Biochemist: What are the two sequences?

Structural biologist: The target is a carrier domain-containing protein, or possibly one domain of it: MTALDMIREDLRTLLHDKGAQTGEINADTPLLNGPYDIDSLDLATLVVTLEEKTGLTPFANGFVLFHTAGELAALFGG

The starting binder is a nanobody: QVQLVESGGGLVQAGGSLRLSCAASGRTFGGNIMGWFRQAPGKEREIVGAINLDDDGTYYADSVRGRVTISRDYAQNTVYLQMNSLKPEDTAVYYCAAFELEIDEDDDSFLIKEYWGQGTQVTVSS

Here is the predicted structure of the unmutated complex.
């Protein structure tokens, strides 16, 4: 399972659980101002869940910037 | 620099309760999201729950839902994890984490930095 596959699953679950619109998520999907209602708690929850699944903590040593689901996936190994 | 210090761990009998504390200190407050994780011997670290400090929104993992509550004391810059109906499987080192999340509106991007405490041991005897 790729990091992008994990992001797809986790985002769909998170959006579904809050009653928000879900749909197709690919590497180019923007997380801010994109097609889905994703707020700061959603992002923190997603990051924490990815860290649990992968054992990686890419944000531990400084600020890291990402825009799309694919960019986030790359931080966790792709 | 942000420092997170957990306290409140210890030995408790099954069915008991504990309240863990996470005090945040430093030159810059350590973010708008704080959360609790745990790692049992031989297992992967897992989320327990998180709170958004801007609006008090909370998230709880299914394994603990209904048994834990996250709260805060903004005056003392402290977040609490109240744990009830404790089970032996709750035995773990509990970590506090903070996430400084910013939006770069020029690039429509997120900037994240995370901070971790050193952990506090919780042991639940049967």

Numbering runs sequentially along each chain, without an antibody scheme. All structures and binding changes here come from computer prediction, with nothing measured at the bench.

Biochemist: Where does the nanobody sit?

Structural biologist: On a largely hydrophobic surface. Its CDR1, CDR2 and framework cover the target's helical face, including L41, A44, T45 and V48. The long CDR3 reaches the target's L32, L43 and F59 and runs alongside the strand from V64 to F66, pairing with it through backbone hydrogen bonds.

Biochemist: What happens with Y59→L/L111→F, in the binder's CDR2 and CDR3?

Structural biologist: The candidate performs about the same in silico. Binder residue 59 moves its contact from the target's T45 to L41, while F111 lies against the target's F63 and L65 as the leucine does. Elsewhere, a backbone hydrogen bond forms with target E52 and another is lost with target F59. The mutations could be neutral or could cancel, and the starting design remains the current lead.

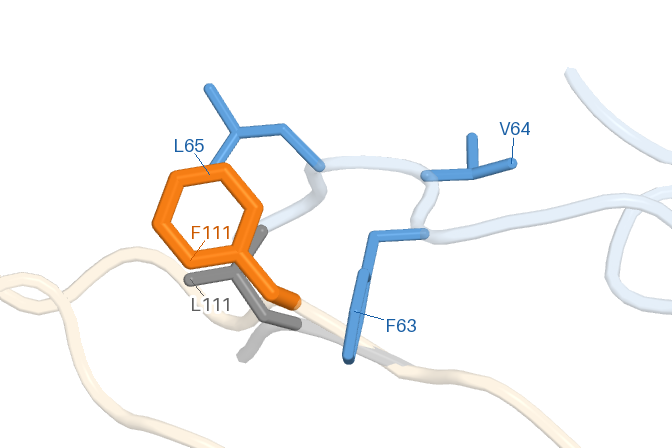
L111→F beside target F63, V64 and L65, with the old side chain gray, the new one orange and the target's residues blue. Each close-up shows one of several predicted models, with close polar atoms joined by dashes; a bond that most other predictions lack is treated as absent in the text.

Biochemist: And E114→Y, in CDR3?

Structural biologist: It is expected to reduce affinity, so it is dropped. The binder's E114 rests against the target's F59 and A60 and hydrogen-bonds to both backbones, though it lies near the like charge of target E51. Tyrosine removes that charge, but the model cannot place this variant confidently, leaving the cause uncertain.

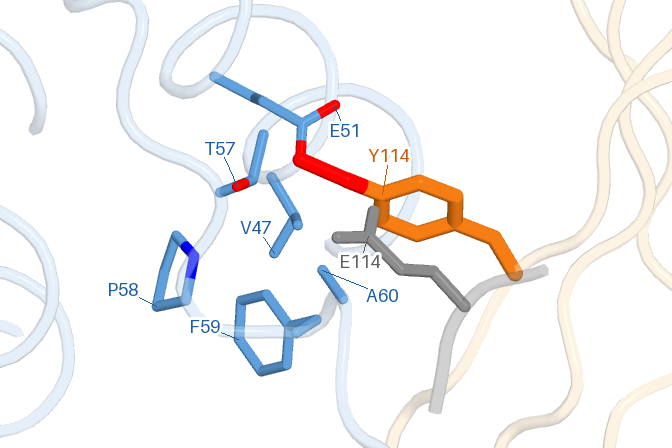
E114→Y with target E51, F59, A60 and their neighbors.

Biochemist: What about I112→K, in the same loop?

Structural biologist: This underperforms in silico and is not kept. The binder's I112 nestles against the target's F59 and F66, with its backbone bonded to target V64. There is no reliable structure for the lysine variant, but putting a charge among aromatic rings plausibly costs too much in lost hydration.

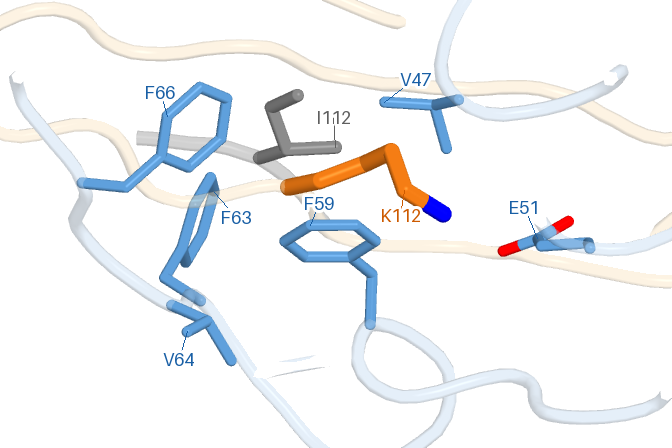
I112→K, laid onto the earlier design's pose, near target F59, V64 and F66.

Biochemist: How does I112→W fare?

Structural biologist: Predicted affinity is essentially unchanged, and the current lead stands. Tryptophan keeps the isoleucine's contacts and also reaches the target's L43, A44 and V47. However, the binder's L101 gives up target S40 and L43 and takes over target L32 from binder I103. The big ring seems to fit at its neighbors' expense.

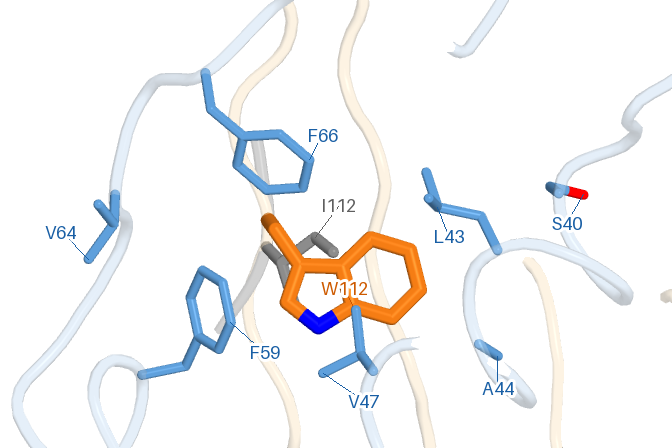
I112→W among target L43, A44, V47, F59 and F66.

Biochemist: And E100→D/I112→L, both in CDR3?

Structural biologist: The pair is computed to be favorable and becomes the current lead. The binder's shorter D100 still touches target F63. Its L112 retains the target's F59 and F66 and the backbone bond to V64, and adds target V47. Leucine branches farther from the backbone than isoleucine and may fit better, but the gain cannot be assigned to either mutation alone.

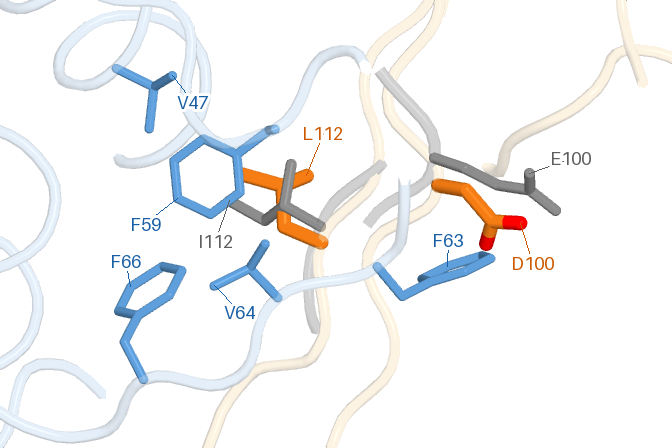
E100→D/I112→L with target V47, F59, F63, V64 and F66.

Biochemist: What does F110→I do in that CDR3 stretch?

Structural biologist: It outperforms the current lead by a wide margin in silico and is carried forward. The binder's F110 touches the target's L31, L32, L43 and F66. Isoleucine lets go of L31 but keeps the rest, including the backbone pairing with F66. The contacts alone don't explain the gain. Perhaps a compact, beta-branched side chain, which suits strand geometry, settles in more easily than the ring.

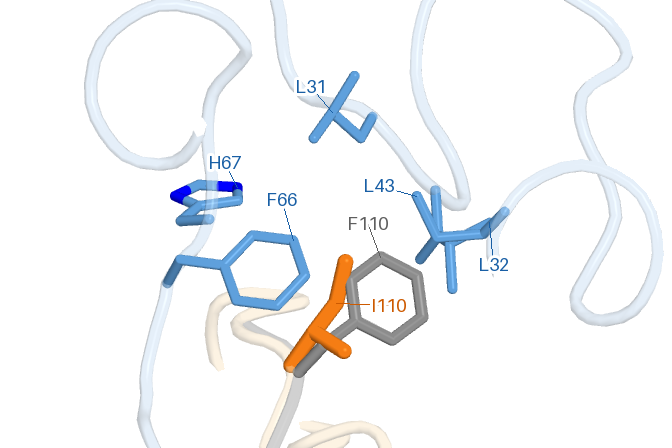
F110→I amid target L31, L32, L43 and F66.

Biochemist: How about K113→T, a little farther along?

Structural biologist: That is computed to be strongly unfavorable, and the lysine stays. In the current lead, the binder's K113 stretches across the target's N61, G62 and F63 and hydrogen-bonds to the backbone of target A60. Threonine holds only F63, and the binder's D100, S109 and L111 lose contacts too. Lysine's reach probably helps fasten CDR3 to this target loop.

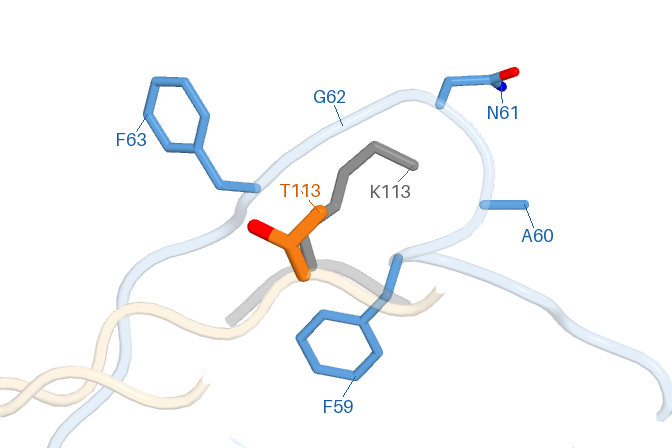
K113→T beside target A60, N61, G62 and F63.

Biochemist: And I103→F, earlier in CDR3?

Structural biologist: It makes no appreciable difference in silico and is not adopted. Like isoleucine, phenylalanine leans on the target's L32. It also touches target N33, while the binder's S109 slips off target H67. The position appears to tolerate a larger hydrophobic group without profiting from it.

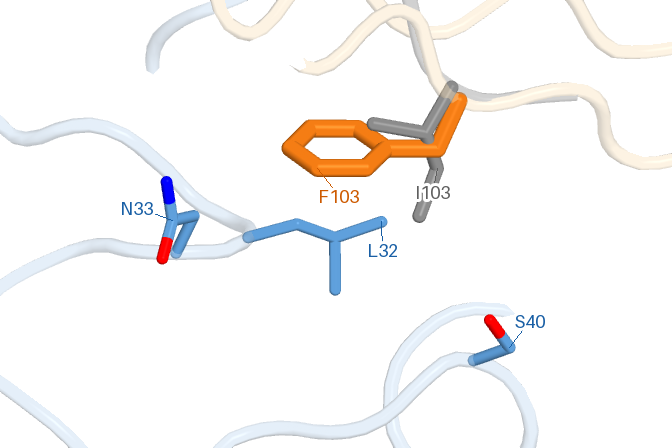
I103→F near target L32, N33 and S40.

Biochemist: What comes of L112→H?

Structural biologist: Affinity is expected to fall sharply, so leucine is retained. Histidine preserves the backbone bond to target V64 and the contact with target F59, but loses target F66. Since tryptophan is tolerated here on the starting design, bulk is an unlikely explanation. A polar ring in hydrophobic surroundings is the more probable problem.

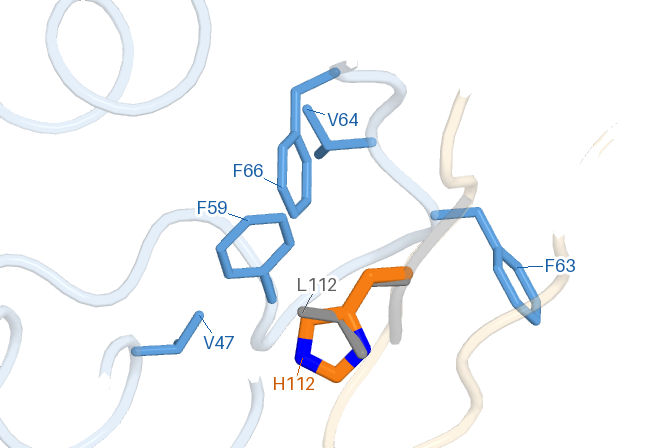
L112→H with target V47, F59, V64 and F66.

Biochemist: What about Y59→L by itself?

Structural biologist: This is expected to enhance affinity, and the candidate takes over as the current lead. By now the binder's Y59 only grazes the target's L41. Leucine packs against it, and the binder's N52 joins in, although binder L101 leaves target S40. Better cover for that hydrophobic helix residue is a likely reason. The earlier neutral result involves L111→F and a different CDR3, either of which could mask the benefit.

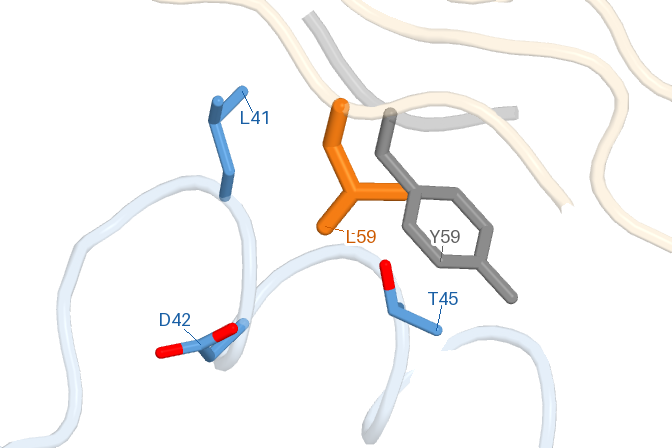
Y59→L beside target L41, D42 and T45.

Biochemist: How does I110→K compare?

Structural biologist: It underperforms badly in silico and is discarded. Lysine keeps the target's L32 and F66, along with the backbone pairing, but loses target L43. The binder's adjacent S109 and L111 also come away from target H67 and V64, respectively. A flexible, charged side chain is presumably a poor match for this leucine-lined patch.

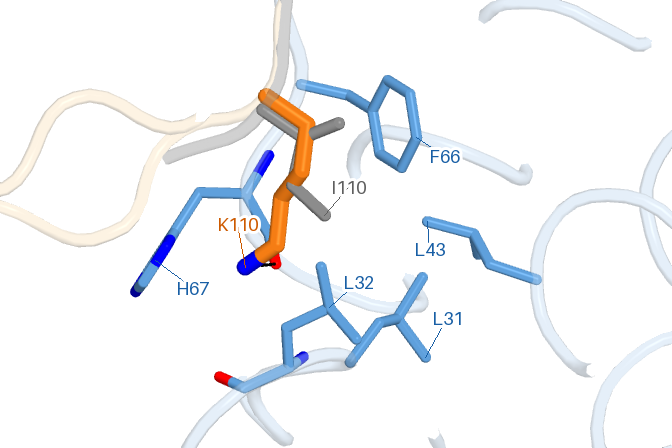
I110→K amid target L31, L32, L43 and F66.

Biochemist: And L111→G, next door?

Structural biologist: The mutation is computed to be unfavorable and is left out. The binder's L111 lies across the target's F63, V64 and L65, which glycine hardly touches. New contacts elsewhere, such as binder L112 with target V47, don't compensate. Glycine probably both uncovers the target strand and makes the binder's own backbone too flexible.

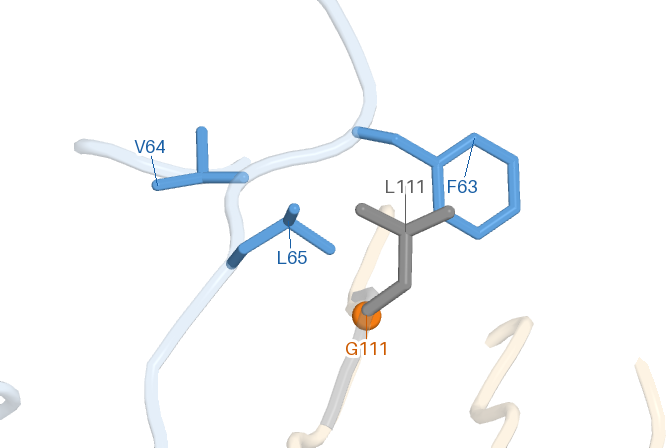
L111→G over target F63, V64 and L65.

Biochemist: What happens with I110→F/L112→I, restoring the starting residues there?

Structural biologist: A large drop in affinity is expected, and the current lead holds. The binder's F110 regains target L31, I112 touches the same target residues as leucine, and binder L101 recovers target S40 and L43. More contacts evidently need not mean a better prediction. The result fits the earlier gain from F110→I, though it cannot isolate position 112.

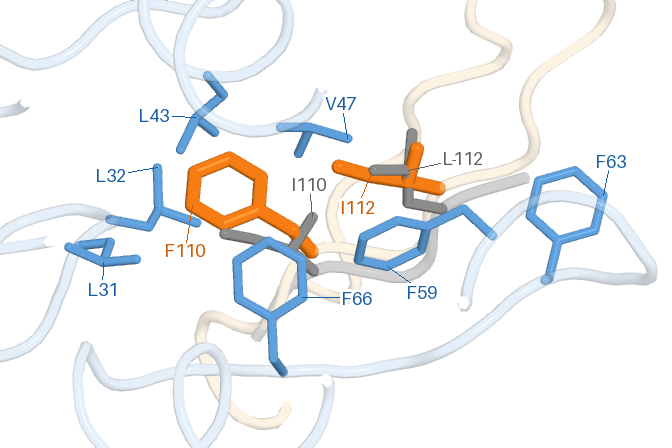
I110→F/L112→I with target L31, L32, L43, F59 and F66.

Biochemist: And I110→D?

Structural biologist: It underperforms in silico, so isoleucine stays. Aspartate keeps the backbone pairing with target F66 and hydrogen-bonds to target H67, but abandons the packing against the target's L32, L43 and F66. The binder's D108 also loses its hold on target N33. The new hydrogen bond may explain why the penalty is milder than for lysine, but it doesn't seem to replace hydrophobic packing.

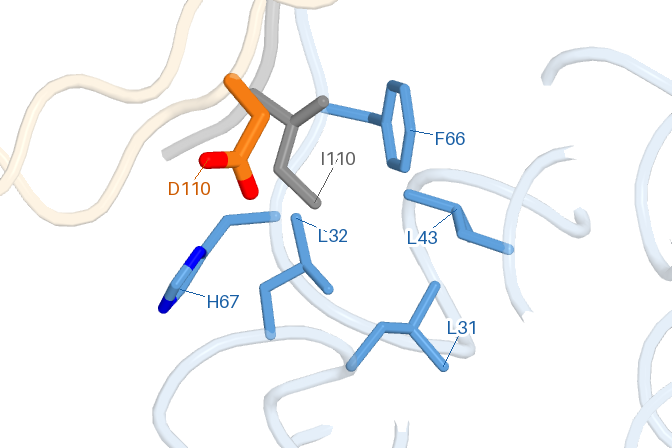
I110→D near target L32, L43, F66 and H67.

Biochemist: How does N52→H/L111→Q do, spanning CDR2 and CDR3?

Structural biologist: Together they are computed to be unfavorable, and neither is kept. The binder's H52 stays against target L41 and adds a hydrogen bond to target S40. Its Q111 keeps target L65 but loses F63 and V64. Poorer cover of the strand would agree with the glycine result, although the histidine could also contribute.

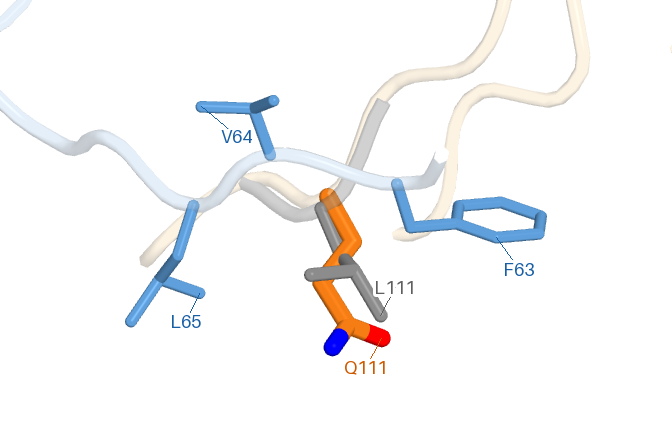
L111→Q beside target F63, V64 and L65.

Biochemist: What about T58→V, in CDR2?

Structural biologist: The candidate is level with the current lead in silico and doesn't replace it. Threonine and valine both just brush the target's L41, and the binder's L101 picks up target S40. Exchanging a hydroxyl for a methyl probably matters little at the rim of the interface.

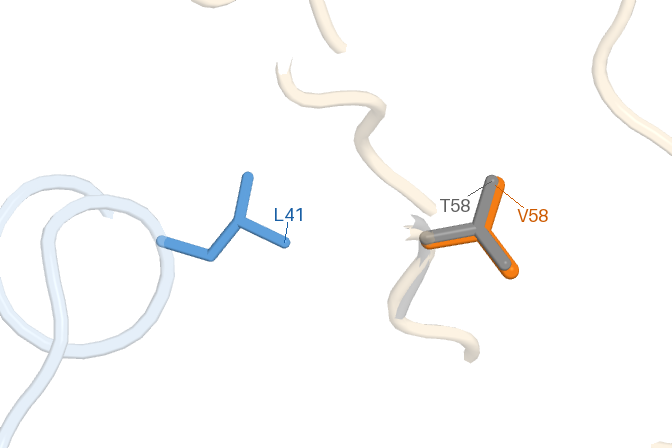
T58→V near target L41.

Biochemist: And Y115→R, at the end of CDR3?

Structural biologist: No real change in affinity is expected, and tyrosine remains. It only skims the target's F63, and arginine finds no stable partner. The binder's K113 loses target A60 and N61, while its I47, L101 and L112 gain contacts, which may even things out.

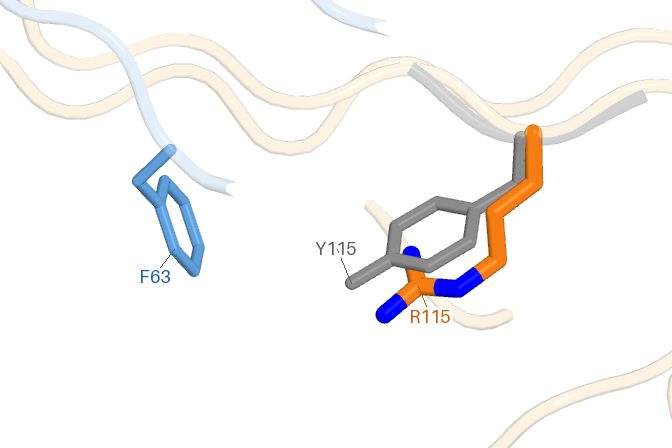
Y115→R near target F63.

Biochemist: What does N52→P do in CDR2?

Structural biologist: It is expected to reduce affinity and is set aside. The binder's N52 sits against the target's L41, whereas proline makes only glancing contact. Proline also restricts the backbone and lacks an amide hydrogen, so it may distort the loop.

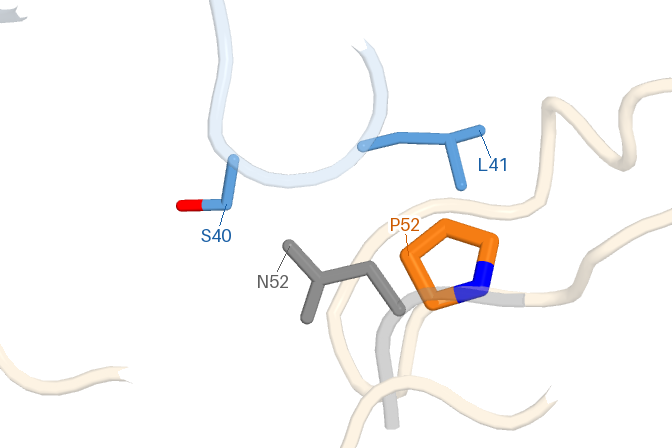
N52→P beside target S40 and L41.

Biochemist: Which design comes out best overall?

Structural biologist: The one carrying Y59→L/E100→D/F110→I/I112→L. It far outperforms the starting nanobody in silico, and its interface is predicted with confidence, though real binding is unknown.

Its sequence is: QVQLVESGGGLVQAGGSLRLSCAASGRTFGGNIMGWFRQAPGKEREIVGAINLDDDGTLYADSVRGRVTISRDYAQNTVYLQMNSLKPEDTAVYYCAAFDLEIDEDDDSILLKEYWGQGTQVTVSS

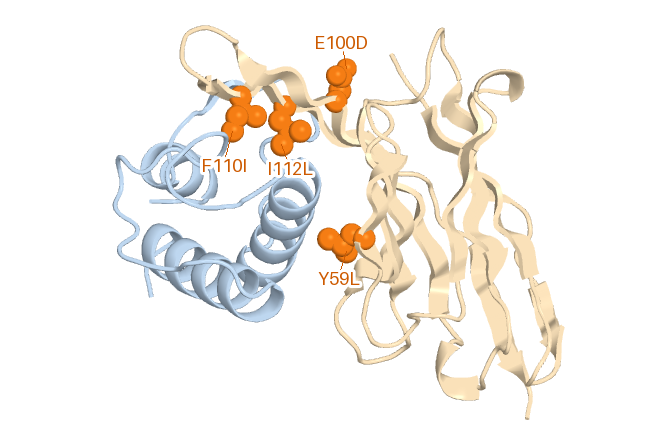
The whole final complex, with the target pale blue, the binder pale orange and the side chains that differ from the start as orange spheres.

Biochemist: So what does this target want from a binder?

Structural biologist: The predictions favor a CDR3 that pairs with the backbone of target V64 and F66 and presents well-fitted hydrophobic side chains. Binder position 110 does best with isoleucine against the target's L32, L43 and F66. Position 111 suits leucine over the target strand, and 112 needs a hydrophobic residue, leucine in the best design, against the target's F59 and F66.

Beyond those, the predictions favor the binder's long K113 along the target loop from A60 to F63, and E114 over tyrosine despite the nearby like charge. In CDR2, they favor the binder's L59 and N52 around target L41. Binder positions 58, 103 and 115 seem indifferent to the mutations tried.

They argue against charge at binder positions 110 and 112, histidine at 112, glycine at 111, a short threonine at 113 and proline at 52. Extra bulk brings no predicted benefit at 103 or 112 and is costly at 110, so on this surface fit appears to matter more than size.